User: The target is a DUF1292 domain-containing protein from Eubacteriales.

Target sequence: MSYKILYEDNTEIAEYEAVNKGYRNDVIVIIDNRKYKLYITDMIRLHQDFDSEIDDYGIYQNEPNTIIVKEVSKHEIDKTINYLIKEGFFDKLGCSV

Starting binder sequence: DVIEEARKQLDGKKLTLKEIFDYLEENLVKKGYTVILQREGNKMKIYVIDEDGDVKEVAEVEVDEKENN

This is the structural model for those sequences.
């Protein structure tokens, strides 16, 4: 089994902004030519997004694969993905990019 | 056991997204757990990564969207 974690914008500025905004949606896990796009959020941003969507549209639809971390940093994201790969979590997912 | 208590409170329940997010924040995320939500229609599977790095399915919740609170 081989896998790769792709950050579409892999700059330090992008990471700094992701940590401050509490959100990142440019993380792709590639396993044997299958791609899984992840929505990474902290809890503060998740609440903000929920409230905004309810105010604007009366409904909130989260991304199919939402990962809630204490900090939206590459360190926390890489660590999380490595655990998920080790556990075969992505084999259970029904959606891909 | 934090994960077992979460299982008792969430698994098989019909809850609004606000109720789900409030519980996850107070009882899991604030306690250092990484939480993964996998949603398909009105069903949501909730997983945690424990302190040992093990991924555990905590609950499957039916999302109550008729009253978004």
């Amino acid at each position: 089994m081989s896998y790769k974690i792709l950050y579409e914008d892999n700059t330090e500025i992008a990471e700094y902004e992701a940590v401050n905004k509490g959100y990142r949606n440019d993380v792709i896990v590639i396993i044997d030519n299958r791609k899984y796009k992840l929505y990474i959020t902290d809890m503060i941003r998740l609440h903000q997004d929920f409230d905004s969507e309810i105010d604007d549209y009366g409904i909130y639809q989260n991304e199919p694969n939402t990962i809630i971390v204490k900090e939206v940093s590459k360190h926390e994201i890489d660590k999380t993905i490595n655990y998920l790969i080790k556990e075969g979590f992505f084999d259970k997912l029904g959606c891909s990019v | 056991d934090v994960i077992e208590e979460a299982r008792k409170q969430l698994d098989g329940k019909k809850l609004t997204l606000k109720e789900i997010f409030d519980y996850l924040e107070e009882n899991l995320v604030k306690k250092g757990y990484t939480v993964i939500l996998q949603r398909e229609g009105n069903k949501m599977k909730i997983y945690v990564i424990d302190e040992d790095g093990d991924v555990k399915e905590v609950a499957e919740v039916e999302v109550d969207e008729k009253e978004n609170n």

Expert: Every structure and outcome here is a computer prediction, with no laboratory measurement behind it.

User: The first mutant changes binder Leu17 to Ala and Thr34 to Val. Leu17 rests on target Phe50 and Tyr60, while Thr34 skims target Ile67, Ile68, Val69 and Thr80. Is binding expected to rise or fall?

Expert: Most likely neither, so the starting design remains the current lead. Ala17 keeps only target Phe50, and Val34 settles against target Val69. Small losses and gains may cancel.

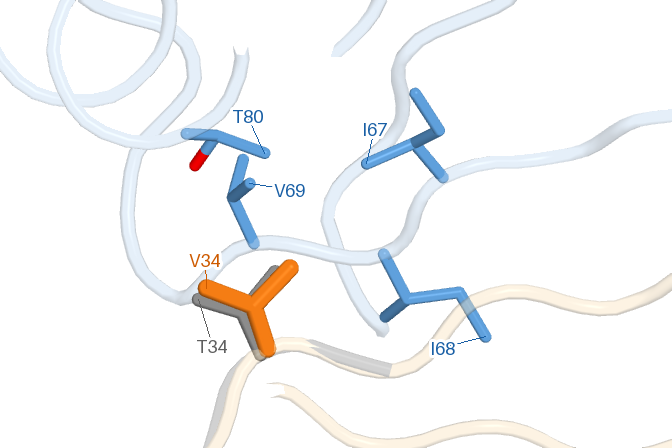
Thr34 to Val near target Ile67, Ile68, Val69 and Thr80, with the old side chain gray, the new orange and target residues blue. Only one of the repeated predictions is pictured each time, with dashes for its possible hydrogen bonds; the text goes by what most predictions agree on, which may be fewer bonds.

User: Next come Gln38 to Tyr and Tyr47 to Ile, on neighboring binder strands. The originals touch target Leu93 and Phe89, respectively. Is this predicted to be a weaker or stronger partner?

Expert: Weaker, the prediction suggests. Both contacts persist, so they alone don't explain the drop.

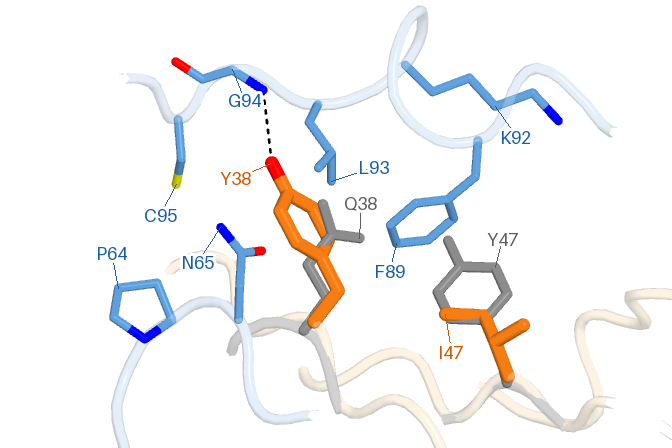
Gln38 to Tyr and Tyr47 to Ile near target Phe89 and Leu93.

User: Binder Val35 touches target Ile68 and shares a backbone hydrogen bond with it, while Glu65 has no steady contact. Describe binding with Val35 to Phe and Glu65 to Ile.

Expert: It is predicted to be far weaker. Phe35 keeps both interactions and Ile65 grazes target Ile59, but binder Val29 loses target Ile68. The ring may crowd this spot.

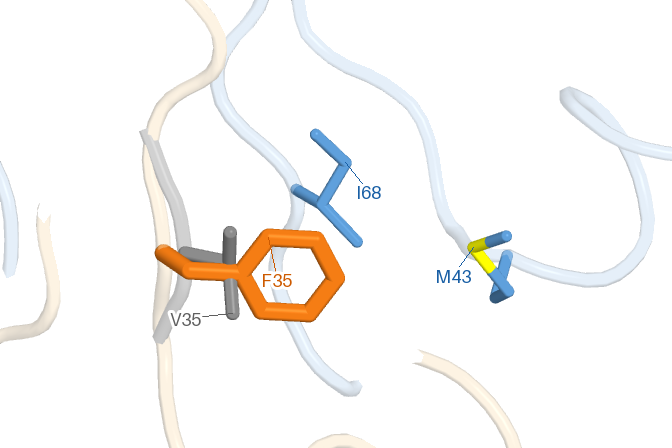
Val35 to Phe near target Met43 and Ile68.

User: On the binder's second helix, Phe21 contacts target Met43, Leu46, Phe50 and Tyr60. Glu25 touches target Met43 and hydrogen-bonds to target His47. Is Phe21 to Trp with Glu25 to Asn worth ordering?

Expert: Not on this prediction, which is far worse. Trp21 touches only target Leu46 and His47, and Asn25 keeps Met43 but loses the hydrogen bond. Tryptophan may be too large for this hydrophobic patch.

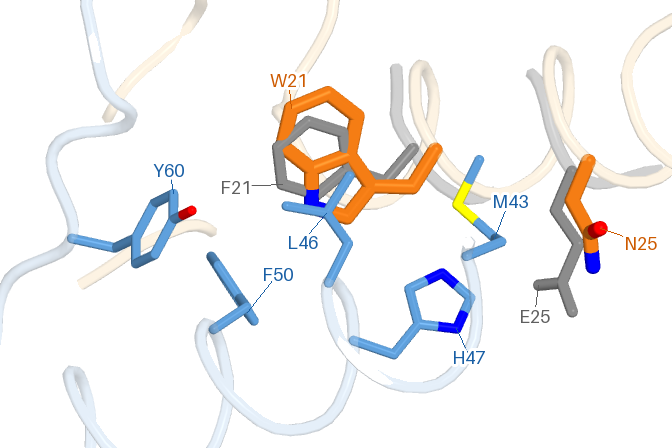
Phe21 to Trp and Glu25 to Asn near target Met43, Leu46, His47 and Phe50.

User: Binder Ile49 lies against target Thr80, Tyr83 and Leu84, and Val55 against target Leu84, Glu87 and Phe89. Does predicted binding survive Ile49 to Val and Val55 to Asp?

Expert: No, modelled binding weakens sharply. Val49 retains only target Tyr83, and Asp55 only target Glu87. Hydrophobic contact shrinks, and the two acids probably repel.

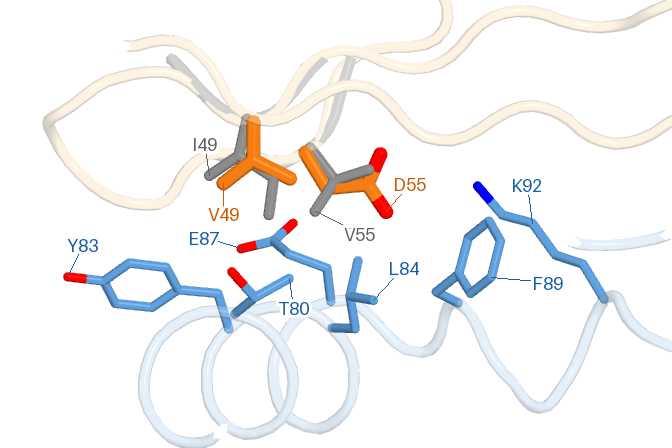
Ile49 to Val and Val55 to Asp near target Tyr83, Leu84, Glu87 and Phe89.

User: Would Leu17 to His with Asp52 to Lys be expected to raise or lower binding? Binder Leu17 meets target Phe50 and Tyr60, and Asp52, in a loop, has no steady partner.

Expert: Raise it, most likely, and this mutant becomes the current lead. His17 keeps both aromatic neighbors and hydrogen-bonds to target Asn62, while Lys52 brushes target Tyr83. The new bond may help, as may replacing an acid on this side of the binder.

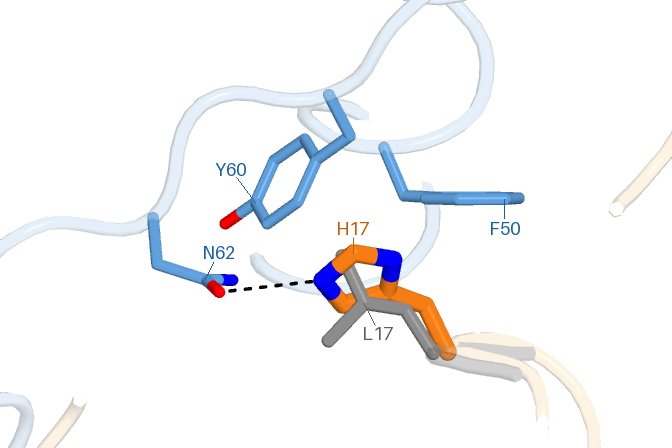
Leu17 to His near target Phe50, Tyr60 and Asn62.

User: Is Val35 to Phe with Val55 to Glu modelled as a weaker or stronger partner? Binder Val35 pairs with target Ile68, and Val55 touches target Leu84, Glu87 and Phe89.

Expert: Much weaker, it appears. The binder cannot be placed reliably, so its new contacts are unknown. Bulk at 35 and an acid at 55 both echo earlier setbacks.

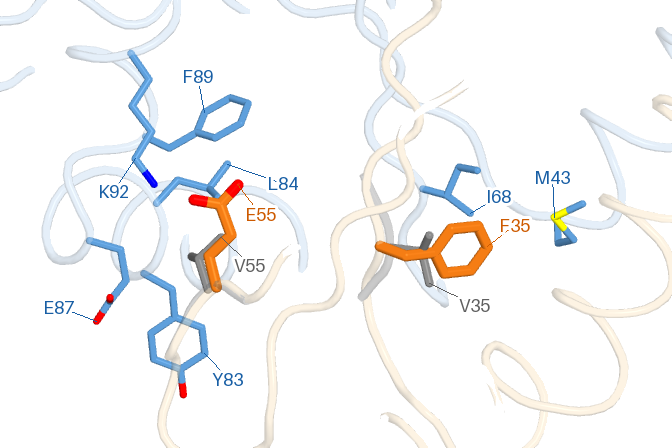
Val35 to Phe and Val55 to Glu, with target Ile68, Glu87 and Phe89.

User: Binder Val35 and Leu37 both touch target Ile68, and their backbones bond to target Ile68 and Thr66, respectively. Describe binding with Val35 to Leu and Leu37 to His.

Expert: It is expected to be much weaker. The backbone bonds hold and His37 reaches target Asn62, but binder His17 loses its hydrogen bond to that residue. Histidine at 37 may disturb its neighbors, or leucine may suit the strand less well than valine.

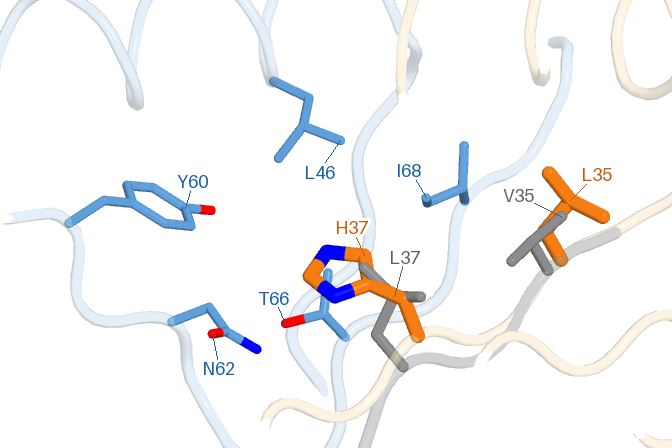
Val35 to Leu and Leu37 to His near target Asn62, Thr66 and Ile68.

User: Should I order Glu25 to Ile with Lys52 to Arg? Binder Glu25 touches target Met43 and bonds to target His47, and Lys52 just reaches target Tyr83.

Expert: Predicted binding is far worse, so no. Ile25 touches both target residues without the hydrogen bond, and Arg52 finds no steady partner. Binder Ile49 and Val55 lose target Leu84 and Phe89, respectively, hinting at a shifted fit.

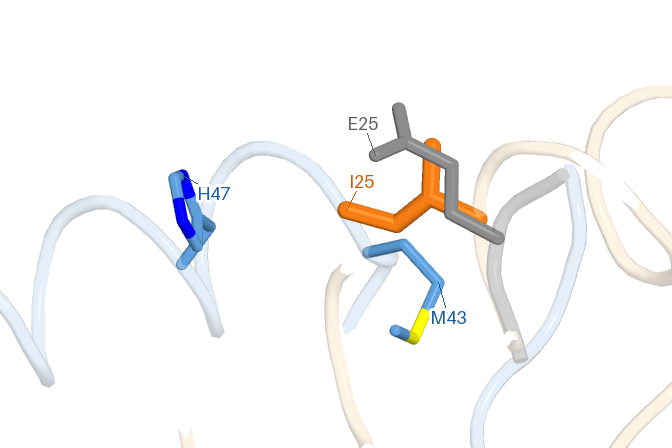
Glu25 to Ile near target Met43 and His47.

User: In the current lead, Phe21 contacts target Leu46, Phe50 and Tyr60, while Asn68 skims target Ile54 and Gly58. Does computed binding survive Phe21 to Leu and Asn68 to Gln?

Expert: Not intact; it is predicted to weaken. Leu21 gains target Met43 but loses Tyr60, and Gln68 has no lasting contact. Leucine probably fills this aromatic patch less well.

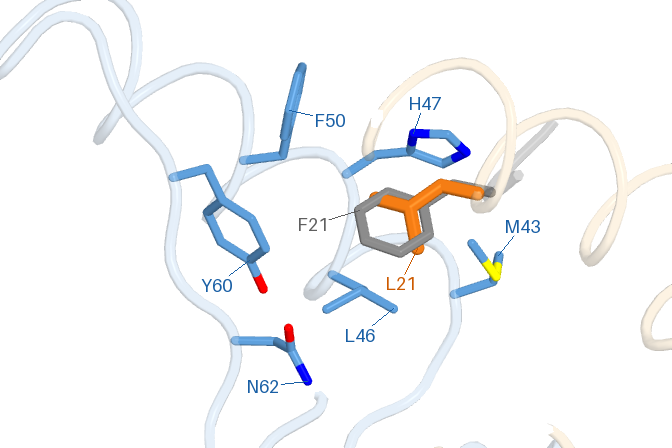
Phe21 to Leu near target Met43, Leu46, Phe50 and Tyr60.

User: Is Leu24 to Ile with Glu25 to Gly predicted to raise or lower binding? Binder Leu24 grazes target Ile68, and Glu25 engages target Met43 and His47.

Expert: Raise it, by the prediction, making this the current lead. Gly25 gives up the hydrogen bond and only brushes target Met43, but binder Ile24 and Phe21 now both meet that methionine. Removing a side chain may let the helix nestle closer, though neither mutation can be credited alone.

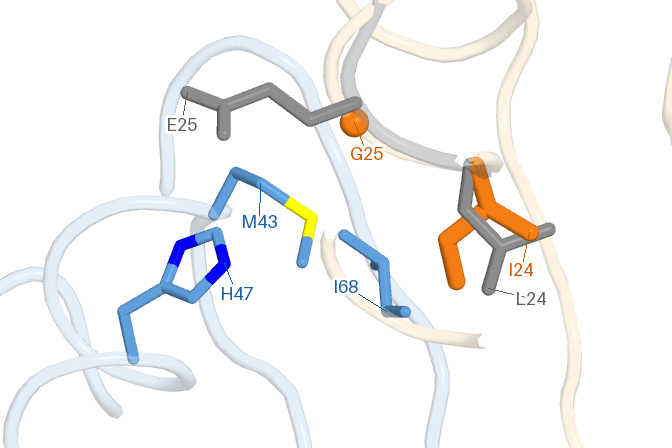
Leu24 to Ile and Glu25 to Gly near target Met43, His47 and Ile68.

User: Binder Ile36 rests on target Ile67 and Phe89, and Gln38 now hydrogen-bonds to target Asn65. Is Ile36 to Ser with Gln38 to Tyr expected to be weaker or stronger?

Expert: Far weaker, in the model. Ser36 hardly reaches those target residues, and Tyr38 touches target Asn65 and Leu93 without the hydrogen bond. Serine is probably too small and polar for this hydrophobic surface.

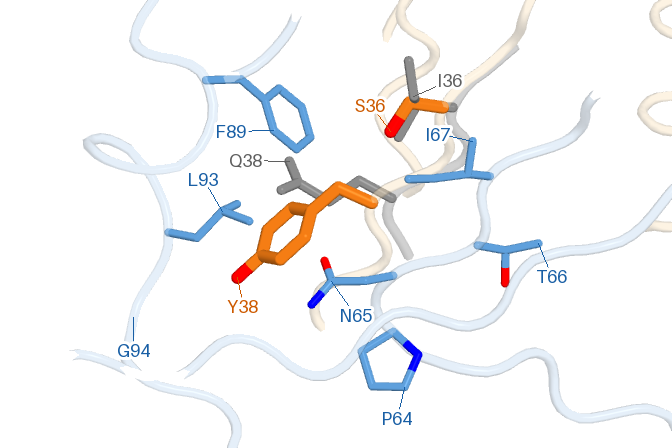
Ile36 to Ser and Gln38 to Tyr near target Asn65, Ile67, Phe89 and Leu93.

User: Binder His17 touches target Phe50 and Tyr60 and bonds to target Asn62, while Ile36 meets target Ile67 and Phe89. Describe binding with His17 to Leu and Ile36 to Val.

Expert: It is predicted to be weaker. Leu17 loses target Asn62, and Val36 keeps its partners with a smaller side chain. Either could be responsible.

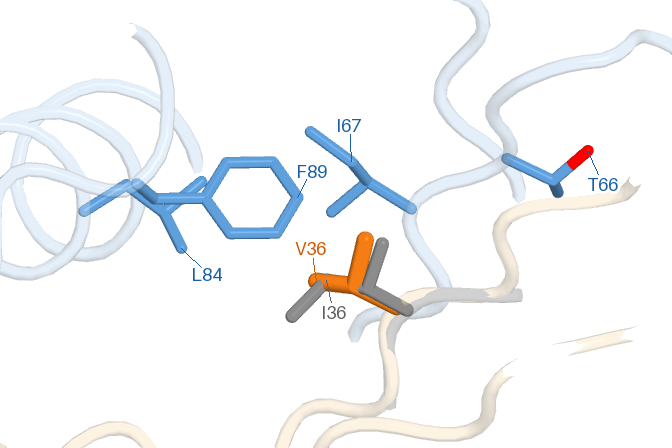
Ile36 to Val near target Ile67 and Phe89.

User: Is Ile49 to Val with Glu51 to Lys a better order than the current lead? Binder Ile49 covers target Thr80, Tyr83 and Leu84, and Glu51 has no steady contact.

Expert: Expected binding is about the same, so the lead stays. Val49 again keeps only target Tyr83, and Lys51 finds no partner. This suggests that Asp55 drove the earlier drop involving Val49.

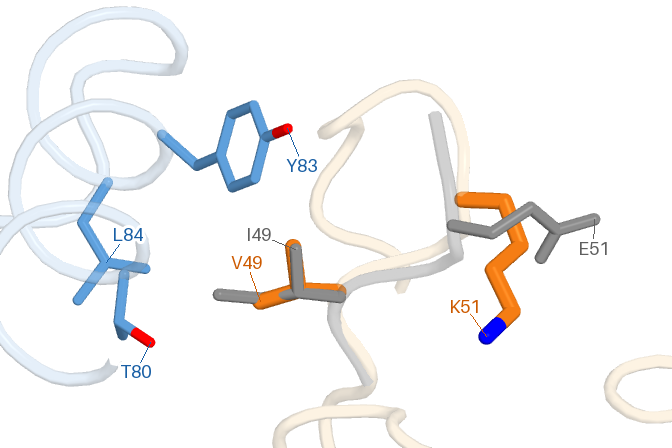
Ile49 to Val and Glu51 to Lys, with target Thr80, Tyr83 and Leu84.

User: Does modelled binding survive Phe21 to Ile and Gln38 to Tyr? Binder Phe21 spans target Met43, Leu46, Phe50 and Tyr60, and Gln38 bonds to target Asn65.

Expert: No, it likely weakens. Ile21 trades target Met43 and Tyr60 for His47, while Tyr38 swaps the hydrogen bond for contact with target Leu93 and Cys95. Both positions have now changed repeatedly in mutants predicted to be weaker, so either may contribute.

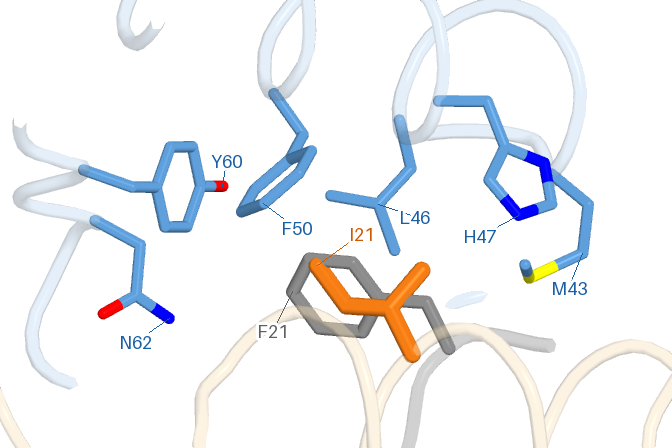
Phe21 to Ile near target Met43, His47, Phe50 and Tyr60.

User: Binder His17 and Arg39 both hydrogen-bond to target Asn62, and Arg39's backbone bonds to target Pro64. Would His17 to Leu with Arg39 to Ala be expected to raise or lower binding?

Expert: Probably neither, leaving the lead unchanged. Both bonds to target Asn62 vanish, but Leu17 touches target Phe50, Tyr60 and Asn62, and Ala39 keeps the backbone bond. The lost bonds look dispensable, which points tentatively to Val36 in the earlier drop with Leu17.

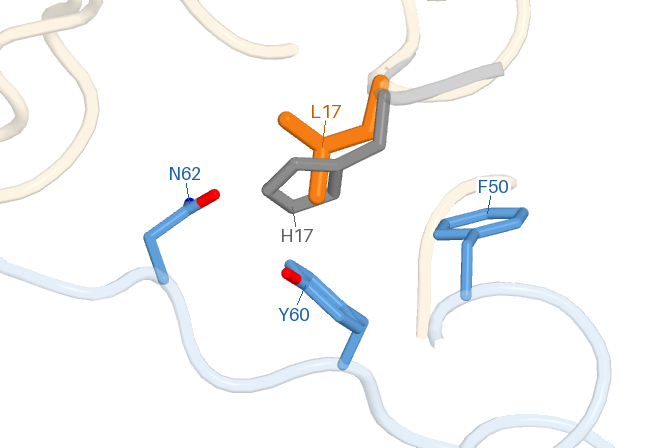
His17 to Leu near target Phe50, Tyr60 and Asn62.

User: Binder Asp22 skims target His47, and Val29 touches target Met43 and Ile68. Is Asp22 to Ser with Val29 to Ala predicted to be a weaker or stronger partner?

Expert: Apparently neither, so it is not carried forward. Ser22 still grazes target His47, and Ala29 keeps only target Met43. Its reach to target Ile68 seems expendable.

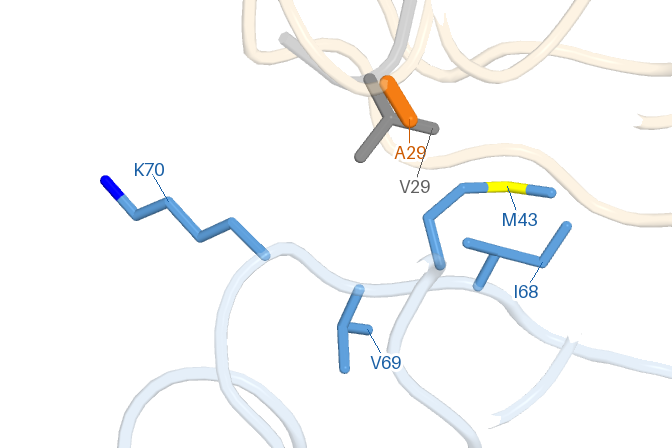
Val29 to Ala near target Met43 and Ile68.

User: Describe binding with Val29 to Pro and Glu67 to Trp. Binder Val29 meets target Met43 and Ile68, and Glu67, near the chain's end, touches target Phe50 and Ile54.

Expert: It is computed to be weaker. Pro29 keeps only target Ile68, Trp67 moves to target Asn62, and binder Ile24 loses target Met43. Proline may distort the helix, although the tryptophan could also matter.

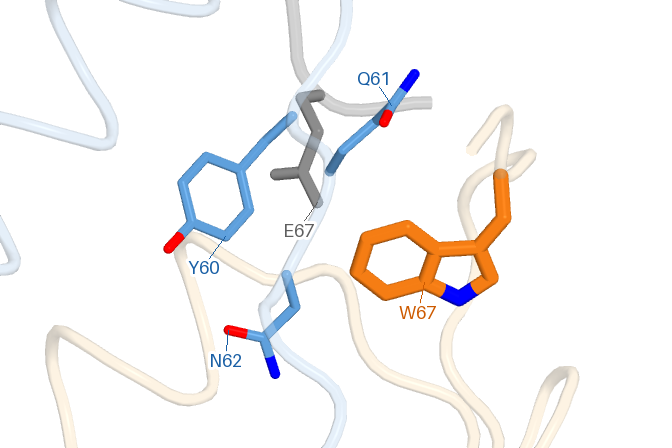
Glu67 to Trp near target Tyr60, Gln61 and Asn62, with the old binder laid onto the new pose.

User: Which design comes out best, and what does this target want?

Expert: The best carries Leu17 to His, Leu24 to Ile, Glu25 to Gly and Asp52 to Lys. It has a confidently modelled interface and is predicted to bind better than the start.

Final binder sequence: DVIEEARKQLDGKKLTHKEIFDYIGENLVKKGYTVILQREGNKMKIYVIDEKGDVKEVAEVEVDEKENN

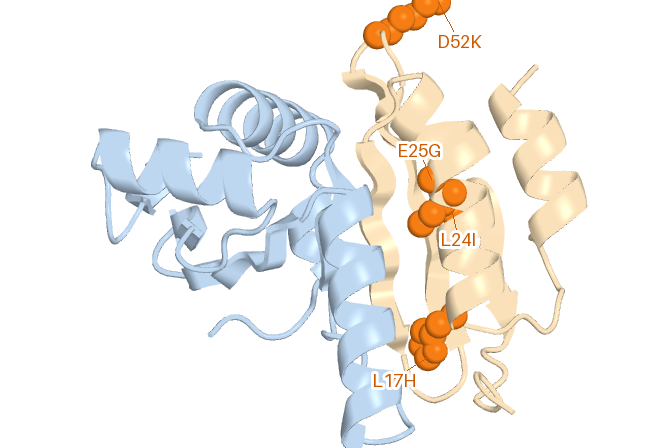
The final complex, with the target pale blue, the binder pale orange and the changed side chains as orange spheres.

The predictions favor a binder strand whose positions 35, 37 and 39 form backbone bonds with target Ile68, Thr66 and Pro64. They prefer valine at 35, leucine at 37 and isoleucine at 36, the last against target Ile67 and Phe89. On the binder helix, they favor Phe21 against target Met43, Leu46, Phe50 and Tyr60, with Ile24 and Gly25 together beside target Met43. Binder position 55 appears to need a hydrophobic side chain near target Phe89, while 17, 22, 29, 39 and 49 tolerate some substitution.

The predictions discourage acids at binder position 55 beside target Glu87, larger residues at 35, serine at 36, tyrosine at 38 and replacing Phe21. Because the mutations come in pairs, each single-position preference remains an inference.